Biochemist: What is the target, and which part of it does the binder face? It is an ImmA/IrrE family metallo-endopeptidase from Phycisphaerales, possibly a single domain of the full protein, and the binder is a nanobody. Residues are numbered straight along each chain shown, not by an antibody scheme.
Target sequence: MALRYEEMTRTMLAEYGVRVRKWRTSMSGVAWQVTYHDGTVARLIEAPRPRGPMSAAVFLHEIGHHAIGFRTYSPRCLEEYHAWAFALEQMHRWDLNVTESVRRRMHASLSYAVHKALRRGLLNLPPELIPFRDPPAPRAPAPNTPAPKTLVP
Starting nanobody: QVQLVESGGGLVQAGGSLRLSCAASGRISSSSAMGWFRQAPGKEREFVAVVVDLLEATDYAHSVKGRFTISRDNAKNTVYLQMNSLKPEDTAVYYCAVYESSPPLGGFDYWGQGTQVTVSS

Structure prediction before any mutation:
Amino acid sequence: MALRYEEMTRTMLAEYGVRVRKWRTSMSGVAWQVTYHDGTVARLIEAPRPRGPMSAAVFLHEIGHHAIGFRTYSPRCLEEYHAWAFALEQMHRWDLNVTESVRRRMHASLSYAVHKALRRGLLNLPPELIPFRDPPAPRAPAPNTPAPKTLVP
Amino acid sequence: QVQLVESGGGLVQAGGSLRLSCAASGRISSSSAMGWFRQAPGKEREFVAVVVDLLEATDYAHSVKGRFTISRDNAKNTVYLQMNSLKPEDTAVYYCAVYESSPPLGGFDYWGQGTQVTVSS
Repeated sequence: MALRYEEMTRTMLAEYGVRVRKWRTSMSGVAWQVTYHDGTVARLIEAPRPRGPMSAAVFLHEIGHHAIGFRTYSPRCLEEYHAWAFALEQMHRWDLNVTESVRRRMHASLSYAVHKALRRGLLNLPPELIPFRDPPAPRAPAPNTPAPKTLVP
Repeated sequence: QVQLVESGGGLVQAGGSLRLSCAASGRISSSSAMGWFRQAPGKEREFVAVVVDLLEATDYAHSVKGRFTISRDNAKNTVYLQMNSLKPEDTAVYYCAVYESSPPLGGFDYWGQGTQVTVSS
């Protein structure tokens, strides 16, 4: 498992031409691009070093911004959707466990982006974002609590 | 071009169930959203349900939450709407729709011709 995270990290950085400016100790990240006067481009991120599902998801999300290209999608919440879609696809490619915590993080991140866009006056929410308008449902109770209510078909 | 064909509508008594199907011809990208809308006589078309590729996330109109379930079969290019505990106010023409987001912004809206659902008292 540790070797898979290391191999994924090296491969993804090489494949997308991305350099890590800083490995973060928090589960947060940023991606940006620098265009130099001579036209050359540096693709940069800060992210946690992948050591488990959450750090891998956040890392791959930042790679995802470079993979899709900045401002390829508008509004910003749609760019976030595609960056997370990239991260999920790569987690499957590398046979990484997409835990419930990772799924909730992706949902919460998109919900935040949607809320921010609506507050700033977005009139027409892209249909891909409709399910993320609300934050994720509360986490299921521990095993010694009553079973969570299921949605009746 | 994507063509959408709805089926499964009909007449049903209140409290009953129906399952709508929408088969898509052509290729739908993995990032597309598929949904259901409905239009009752004299009313505007309203949102019912949507499912998207990312996390297979779903959402529902408040009026149908807990009674309707949207699901998707990617192998068959088909989306379903399971409608339970039907009420007379669910009577409408139900439309399937596909949304695609494409660079830079926007996508194509594809709509089916609709299928009638009638719920009697």

Structural biologist: The family consists of metal-dependent proteases. The nanobody sits on a largely helical face of the target. Y81, W84, A85, L88 and M106 offer a greasy, partly aromatic surface, with the positive charge of R103 beside it. Next to this lies a proline-rich stretch, P127 to F132, which includes the acidic E128, and a loop from T72 to S74 lies at the edge. CDR2 covers most of the helical surface, CDR1 reaches P127, and CDR3 touches P127 and the edge loop. Every structure and every binding result we discuss is computed; nothing here has been measured.

Biochemist: Step 1 is D53→Y, in CDR2. What does D53 do, and what follows?

Structural biologist: D53 only grazes the target's Y81. The mutation is predicted to be highly damaging, so the starting design remains the best design so far. The model gives no trustworthy placement for Y53, so the contacts can't explain the loss.

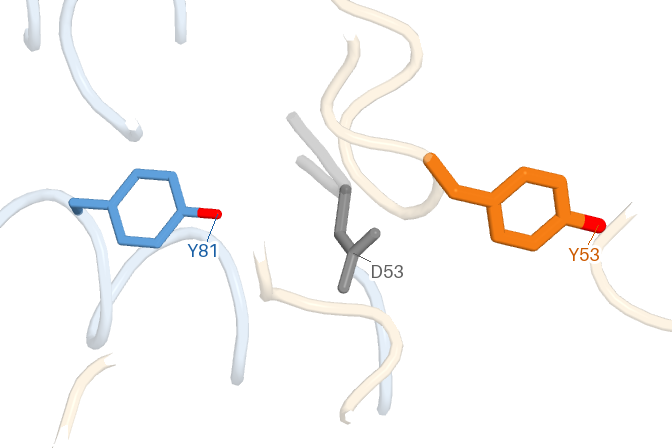
D53→Y near the target's Y81, with the old side chain in gray, the new one in orange and the target in blue. The close-ups each come from a single predicted structure, whose polar contacts are dashed; the description keeps to bonds found in a majority of the models.

Biochemist: Step 2 is L55→F, also in CDR2. What does the leucine touch?

Structural biologist: L55 rests against the target's L88, R103 and M106. With phenylalanine, predicted affinity rises, and F55 is carried forward. The new ring contacts Y81, W84, A85, L88, L110 and F132, while the backbone of F55 hydrogen-bonds to R103. The whole pose shifts a little, so neighbors change too: A33 gains E128, while L54 loses Y81. A likely reason is that a larger, aromatic side chain suits this greasy, aromatic surface better.

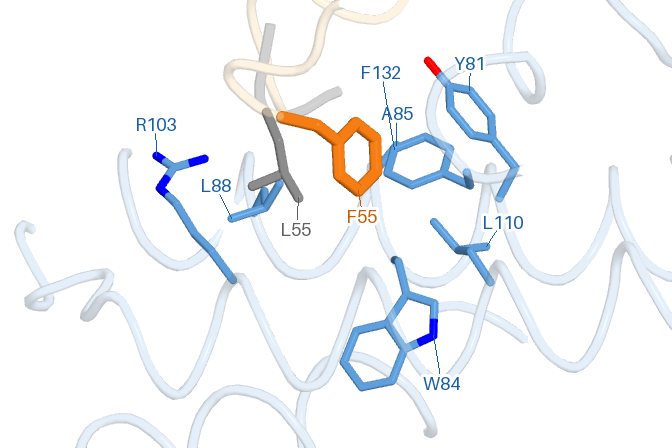
L55→F with the target's Y81, W84, A85, L88, R103, L110 and F132.

Biochemist: Step 3 is E56→W, the next residue along CDR2. What is E56's role?

Structural biologist: E56 lies against the target's R103 and forms a salt bridge with it. The predicted effect of tryptophan is strongly negative, and E56 stays. W56 settles on nothing in the target, and the backbone hydrogen bonds from L54 and F55 to R103 disappear as well. Probably the main cost is the negative charge that answered R103.

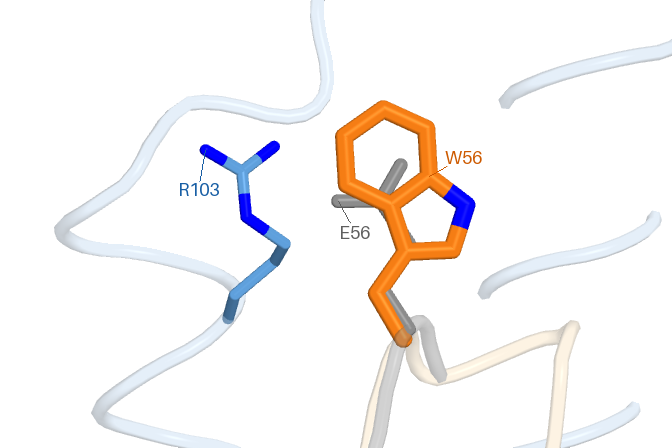
E56→W beside the target's R103.

Biochemist: Step 4 is A33→G, in CDR1. What does such a small side chain contact?

Structural biologist: A33 touches the target's P127 and E128. Its loss is predicted to impair binding badly, so the alanine is kept. G33 makes no lasting contact, and S101 in CDR3 lets go of Y73. Glycine has no side chain to fill the space, which may be part of the answer, though these few contacts hardly account for so large a drop.

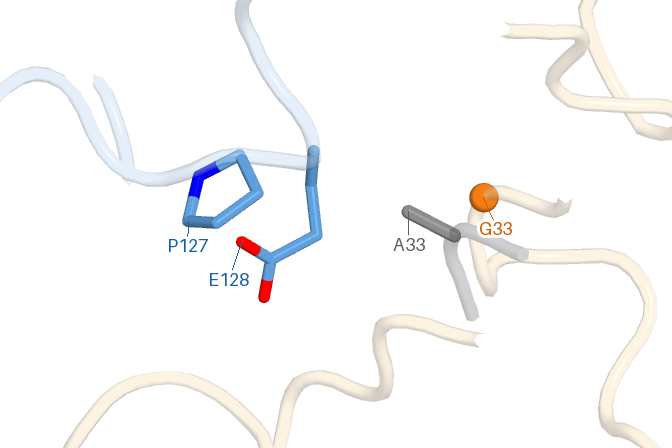
A33→G at the target's P127 and E128.

Biochemist: Step 5 is V50→W, at the start of CDR2. What does V50 meet, and can the site take a much bigger residue?

Structural biologist: V50 sits against the target's I130 and P131. Predicted affinity falls sharply with tryptophan, and V50 stays. Yet W50 keeps both contacts, adds P127, and its side chain hydrogen-bonds to the backbone of P127. Meanwhile A33 loses P127, and S101 loses Y73 and H82. The likeliest reading is that the bulk disturbs its neighbors more than its own contacts repay.

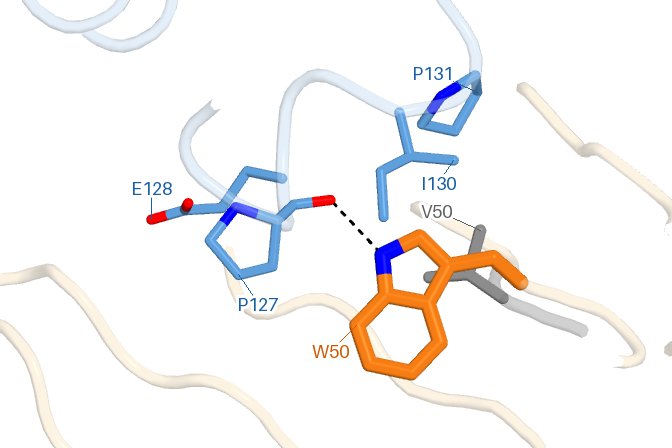
V50→W with the target's P127, E128, I130 and P131.

Biochemist: Step 6 pairs L54→P in CDR2 with P103→G in CDR3. What do the two original residues contribute?

Structural biologist: L54 contacts the target's A85, L88 and E89, and its backbone hydrogen-bonds to R103. P103 leans on T72 and Y73 in the edge loop. Together the mutations are predicted to be severely damaging, and neither is kept. Neither new residue has a reliable modelled position, so the step shows neither which change matters more nor why.

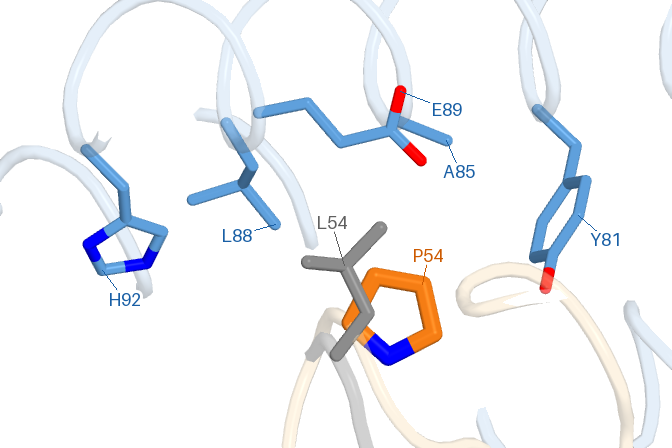
L54→P with the target's Y81, A85, L88, E89 and H92.

Biochemist: Step 7 returns to E56, this time E56→G. What is at stake?

Structural biologist: The same contact and salt bridge with the target's R103. Glycine is predicted to impair binding greatly, so E56 remains in the best design so far. G56 has no lasting contact, and L54's backbone hydrogen bond to R103 goes too. F55 gains M106 and Y99 gains E128, but evidently that isn't enough. A large residue and a tiny one both fail here, and both lack the charge, which fits the idea that the charge matters most.

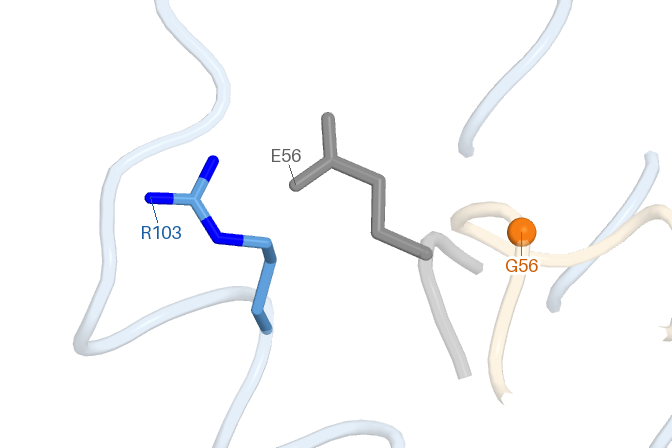
E56→G beside the target's R103.

Biochemist: Step 8 combines S31→V in CDR1 with D59→F in CDR2. What do S31 and D59 do beforehand?

Structural biologist: The backbone of S31 hydrogen-bonds to the target's Y81. D59 touches I130 and P131 and forms a salt bridge with R133. The pair is predicted to be very damaging, and both original residues are retained. V31 finds no stable partner, and F59 keeps I130 and P131 but can't keep the salt bridge. The pose also moves, giving S32 a hydrogen bond to E128 while A33 loses its contact there. Losing the charge at 59 may contribute, but the two mutations can't be separated.

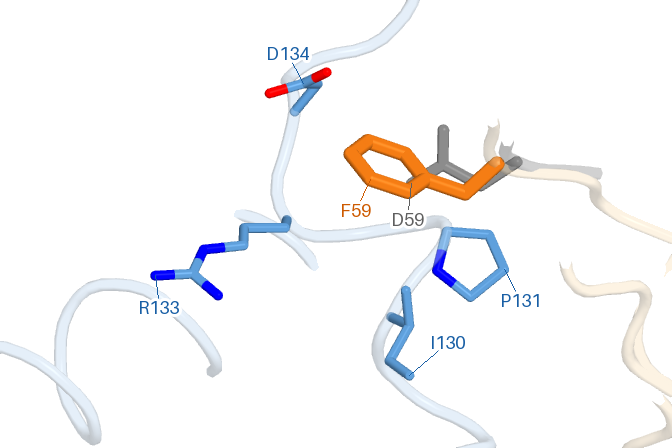
D59→F with the target's I130, P131, R133 and D134.

Biochemist: Step 9 is V50→L together with T58→L, both in CDR2. Where do these stand?

Structural biologist: V50 is on the target's I130 and P131, as before, and T58 just reaches P131. Predicted affinity falls, though less drastically than with tryptophan at 50, and the best design so far is unchanged. L50 holds the same two contacts and L58 still just reaches P131, but A33 loses P127. Extra size at 50 could again be crowding its surroundings, though T58→L may share the blame.

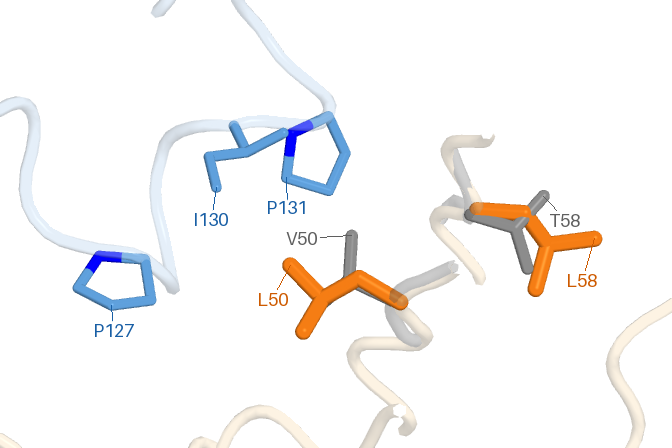
V50→L and T58→L with the target's P127, I130 and P131.

Biochemist: Step 10 is S31→R, in CDR1. What could change there?

Structural biologist: S31 offers only its backbone hydrogen bond to the target's Y81. Arginine is predicted to be advantageous, and R31 joins F55 in the best design so far. The backbone bond to Y81 stays, and R31 adds a hydrogen bond to H82, contact with A85 and a salt bridge with E89. A long, positively charged side chain probably helps by meeting that acidic residue.

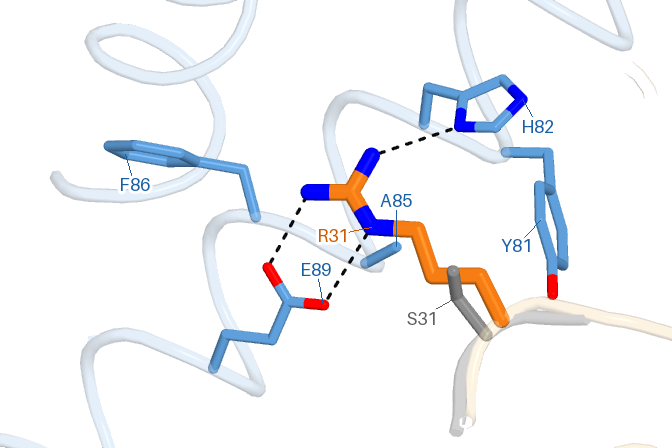
S31→R with the target's Y81, H82, A85, F86 and E89.

Biochemist: Step 11 is F55→L, which puts the starting residue back at 55, now alongside R31. What does F55 hold at this point?

Structural biologist: It contacts the target's Y81, W84, A85, L88, M106, L110 and F132, with its backbone hydrogen-bonded to R103. Reverting is predicted to impair binding, so F55 stays. L55 reaches only R103, M106 and H107, and E56 no longer lies against R103, though its salt bridge remains. The smaller, non-aromatic side chain presumably covers too little of the greasy surface, in line with step 2.

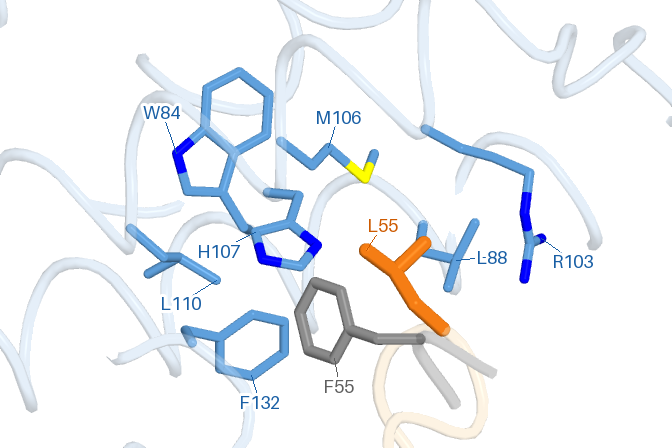
F55→L with the target's W84, L88, R103, M106, H107, L110 and F132.

Biochemist: Step 12 changes two CDR3 residues, Y99→H and P104→N. What do they touch?

Structural biologist: Y99 sits on the target's P127, while P104 has no lasting contact. The pair is predicted to improve binding, and both H99 and N104 are carried forward. H99 keeps P127 and adds E128, including a hydrogen bond to it. N104 still touches nothing. Nearby, L105 gains P75 and P126, and F108 gains P127, while S101 gives up a backbone hydrogen bond to E128. The polar histidine beside an acidic residue is a plausible source of the gain, but this step alone can't assign the credit.

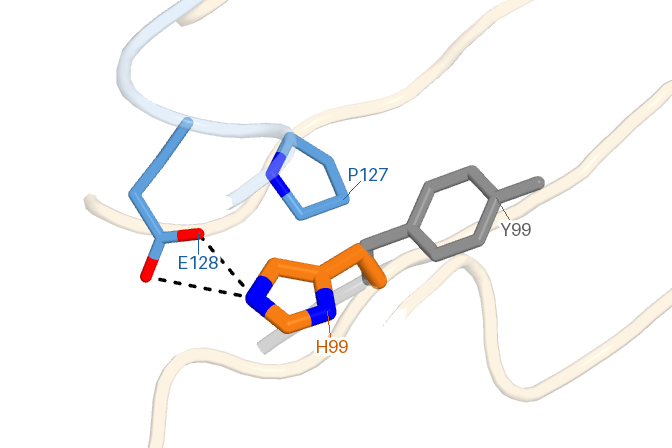
Y99→H with the target's P127 and E128.

Biochemist: Step 13 is D59→E, in CDR2. What surrounds D59 now?

Structural biologist: D59 touches the target's I130 and lies near D134, which carries the same negative charge. Glutamate is predicted to be tolerated, with affinity about level, and D59 is kept. E59 adds P131 but stays near D134, and H99 loses some of its contact with E128. The charge is the same and the size similar, so little change is unsurprising.

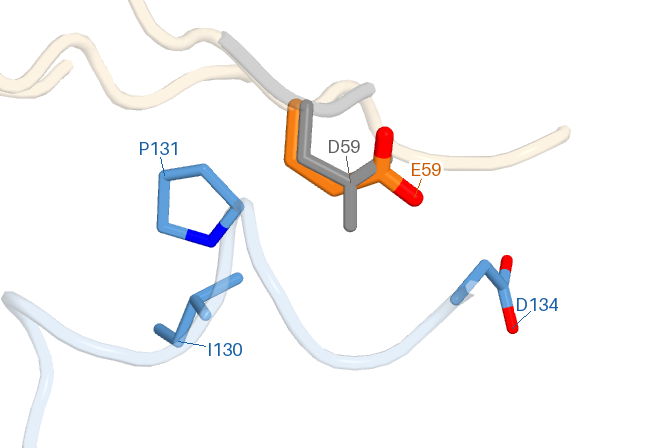
D59→E with the target's I130, P131 and D134.

Biochemist: Step 14 is L54→D, a single mutation in CDR2. What does L54 still contact?

Structural biologist: It lies against the target's A85, L88 and E89. Aspartate is predicted to be severely damaging, and L54 stays. The model can't place D54 with confidence, so no contacts can be compared. Still, a negative charge is an unlikely match for a greasy patch that has an acidic residue at its edge.

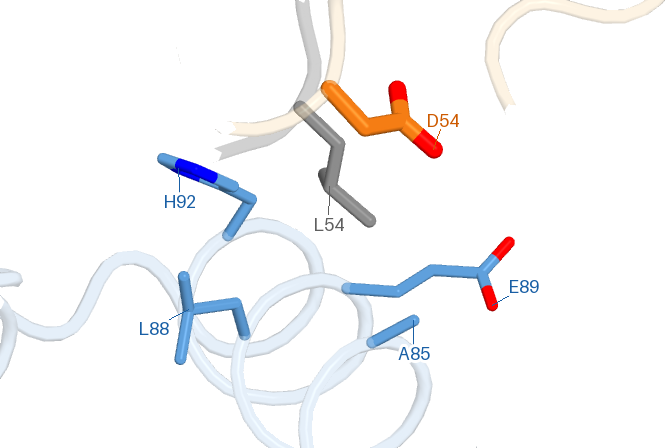
L54→D with the target's A85, L88, E89 and H92.

Biochemist: Step 15 is H99→L, in CDR3, with N104 left in place. What does H99 have to lose?

Structural biologist: Its contacts with the target's P127 and E128, and the hydrogen bond to E128. The predicted effect is negative, so H99 is retained. L99 keeps only P127. A33 loses E128, and L105 loses P75 and P126. Leucine can't hydrogen-bond through its side chain, which probably matters. Since N104 is unchanged, this isolates histidine's advantage over leucine, though not over the original tyrosine.

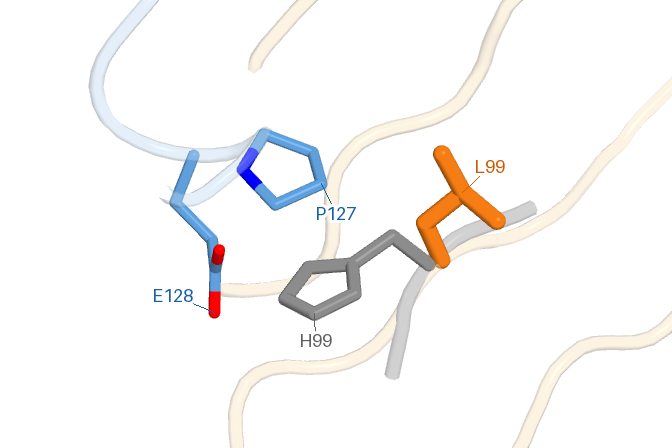
H99→L with the target's P127 and E128.

Biochemist: Step 16 pairs S102→R with G106→E, both in CDR3. What do those positions do?

Structural biologist: Very little. S102 comes only marginally within reach of the target's Y73, L78 and E128, and G106 of P126 and P127. Predicted affinity is essentially unchanged, and neither mutation is adopted. R102 has just a faint contact with Y73, and E106 has none. D59 regains its salt bridge with R133, with no visible benefit. Charges added where they meet no partner would be expected to do little.

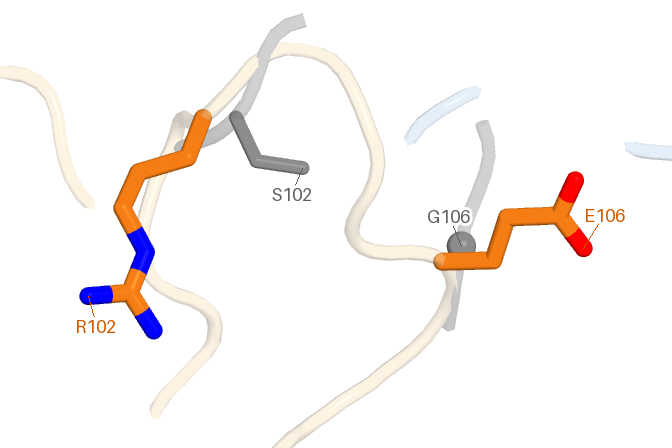
S102→R and G106→E in CDR3, where no target residue is close enough to be drawn.

Biochemist: Step 17 is D109→W, near the end of CDR3. Does D109 touch the target?

Structural biologist: Not in any lasting way. Tryptophan is predicted to be neutral, and D109 stays. W109 does reach the target's P127, and S101 gains Y73 and H82, but L105 loses P75 and P126, and F108 loses P127. The gains and losses seem roughly to cancel.

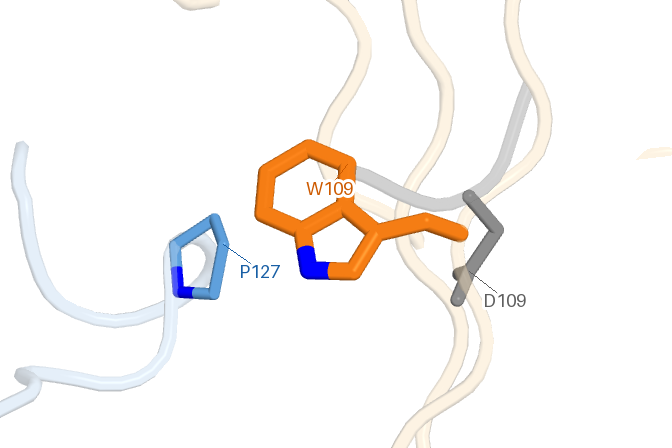
D109→W with the target's P127.

Biochemist: Which design is the overall best, then?

Structural biologist: The one left after step 12, carrying S31→R, L55→F, Y99→H and P104→N. Its predicted affinity is far above the starting design's.
Final nanobody: QVQLVESGGGLVQAGGSLRLSCAASGRISSRSAMGWFRQAPGKEREFVAVVVDLFEATDYAHSVKGRFTISRDNAKNTVYLQMNSLKPEDTAVYYCAVHESSPNLGGFDYWGQGTQVTVSS

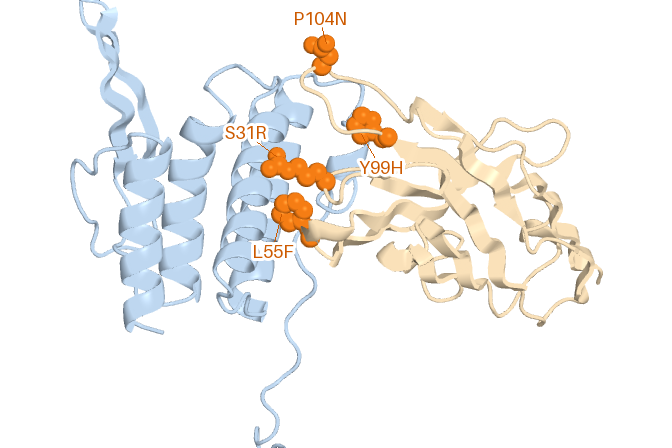
The whole final complex, with the target in pale blue, the nanobody in pale orange and the side chains that differ from the start as orange spheres.

Biochemist: What does this target want from a binder?

Structural biologist: The predictions favor a greasy center flanked by well-matched charges. At 55, they favor phenylalanine over leucine, in both directions of the swap, against the target's Y81, W84, L88 and F132. At 54, leucine suits A85 and L88; aspartate is predicted to be damaging, and so is proline, though that was tried only alongside P103→G. At 56, glutamate answers R103, and neither glycine nor tryptophan replaces it. At 31, arginine reaches E89 and H82.

Along the proline-rich stretch, the predictions favor compact residues: alanine over glycine at 33, and valine at 50, where tryptophan does badly and leucine does worse alongside T58→L. At 99, histidine beats leucine beside E128; its edge over tyrosine is less certain, because P104→N came with it. At 59, either acid serves, while phenylalanine was tried only with S31→V.

What to avoid, on these predictions, is bulk at 50, a lost charge at 56, an acid at 54 and tyrosine at 53, the last for reasons the model doesn't show. New contacts alone are no guarantee either: W50 and W109 both gain some, and neither improves predicted binding.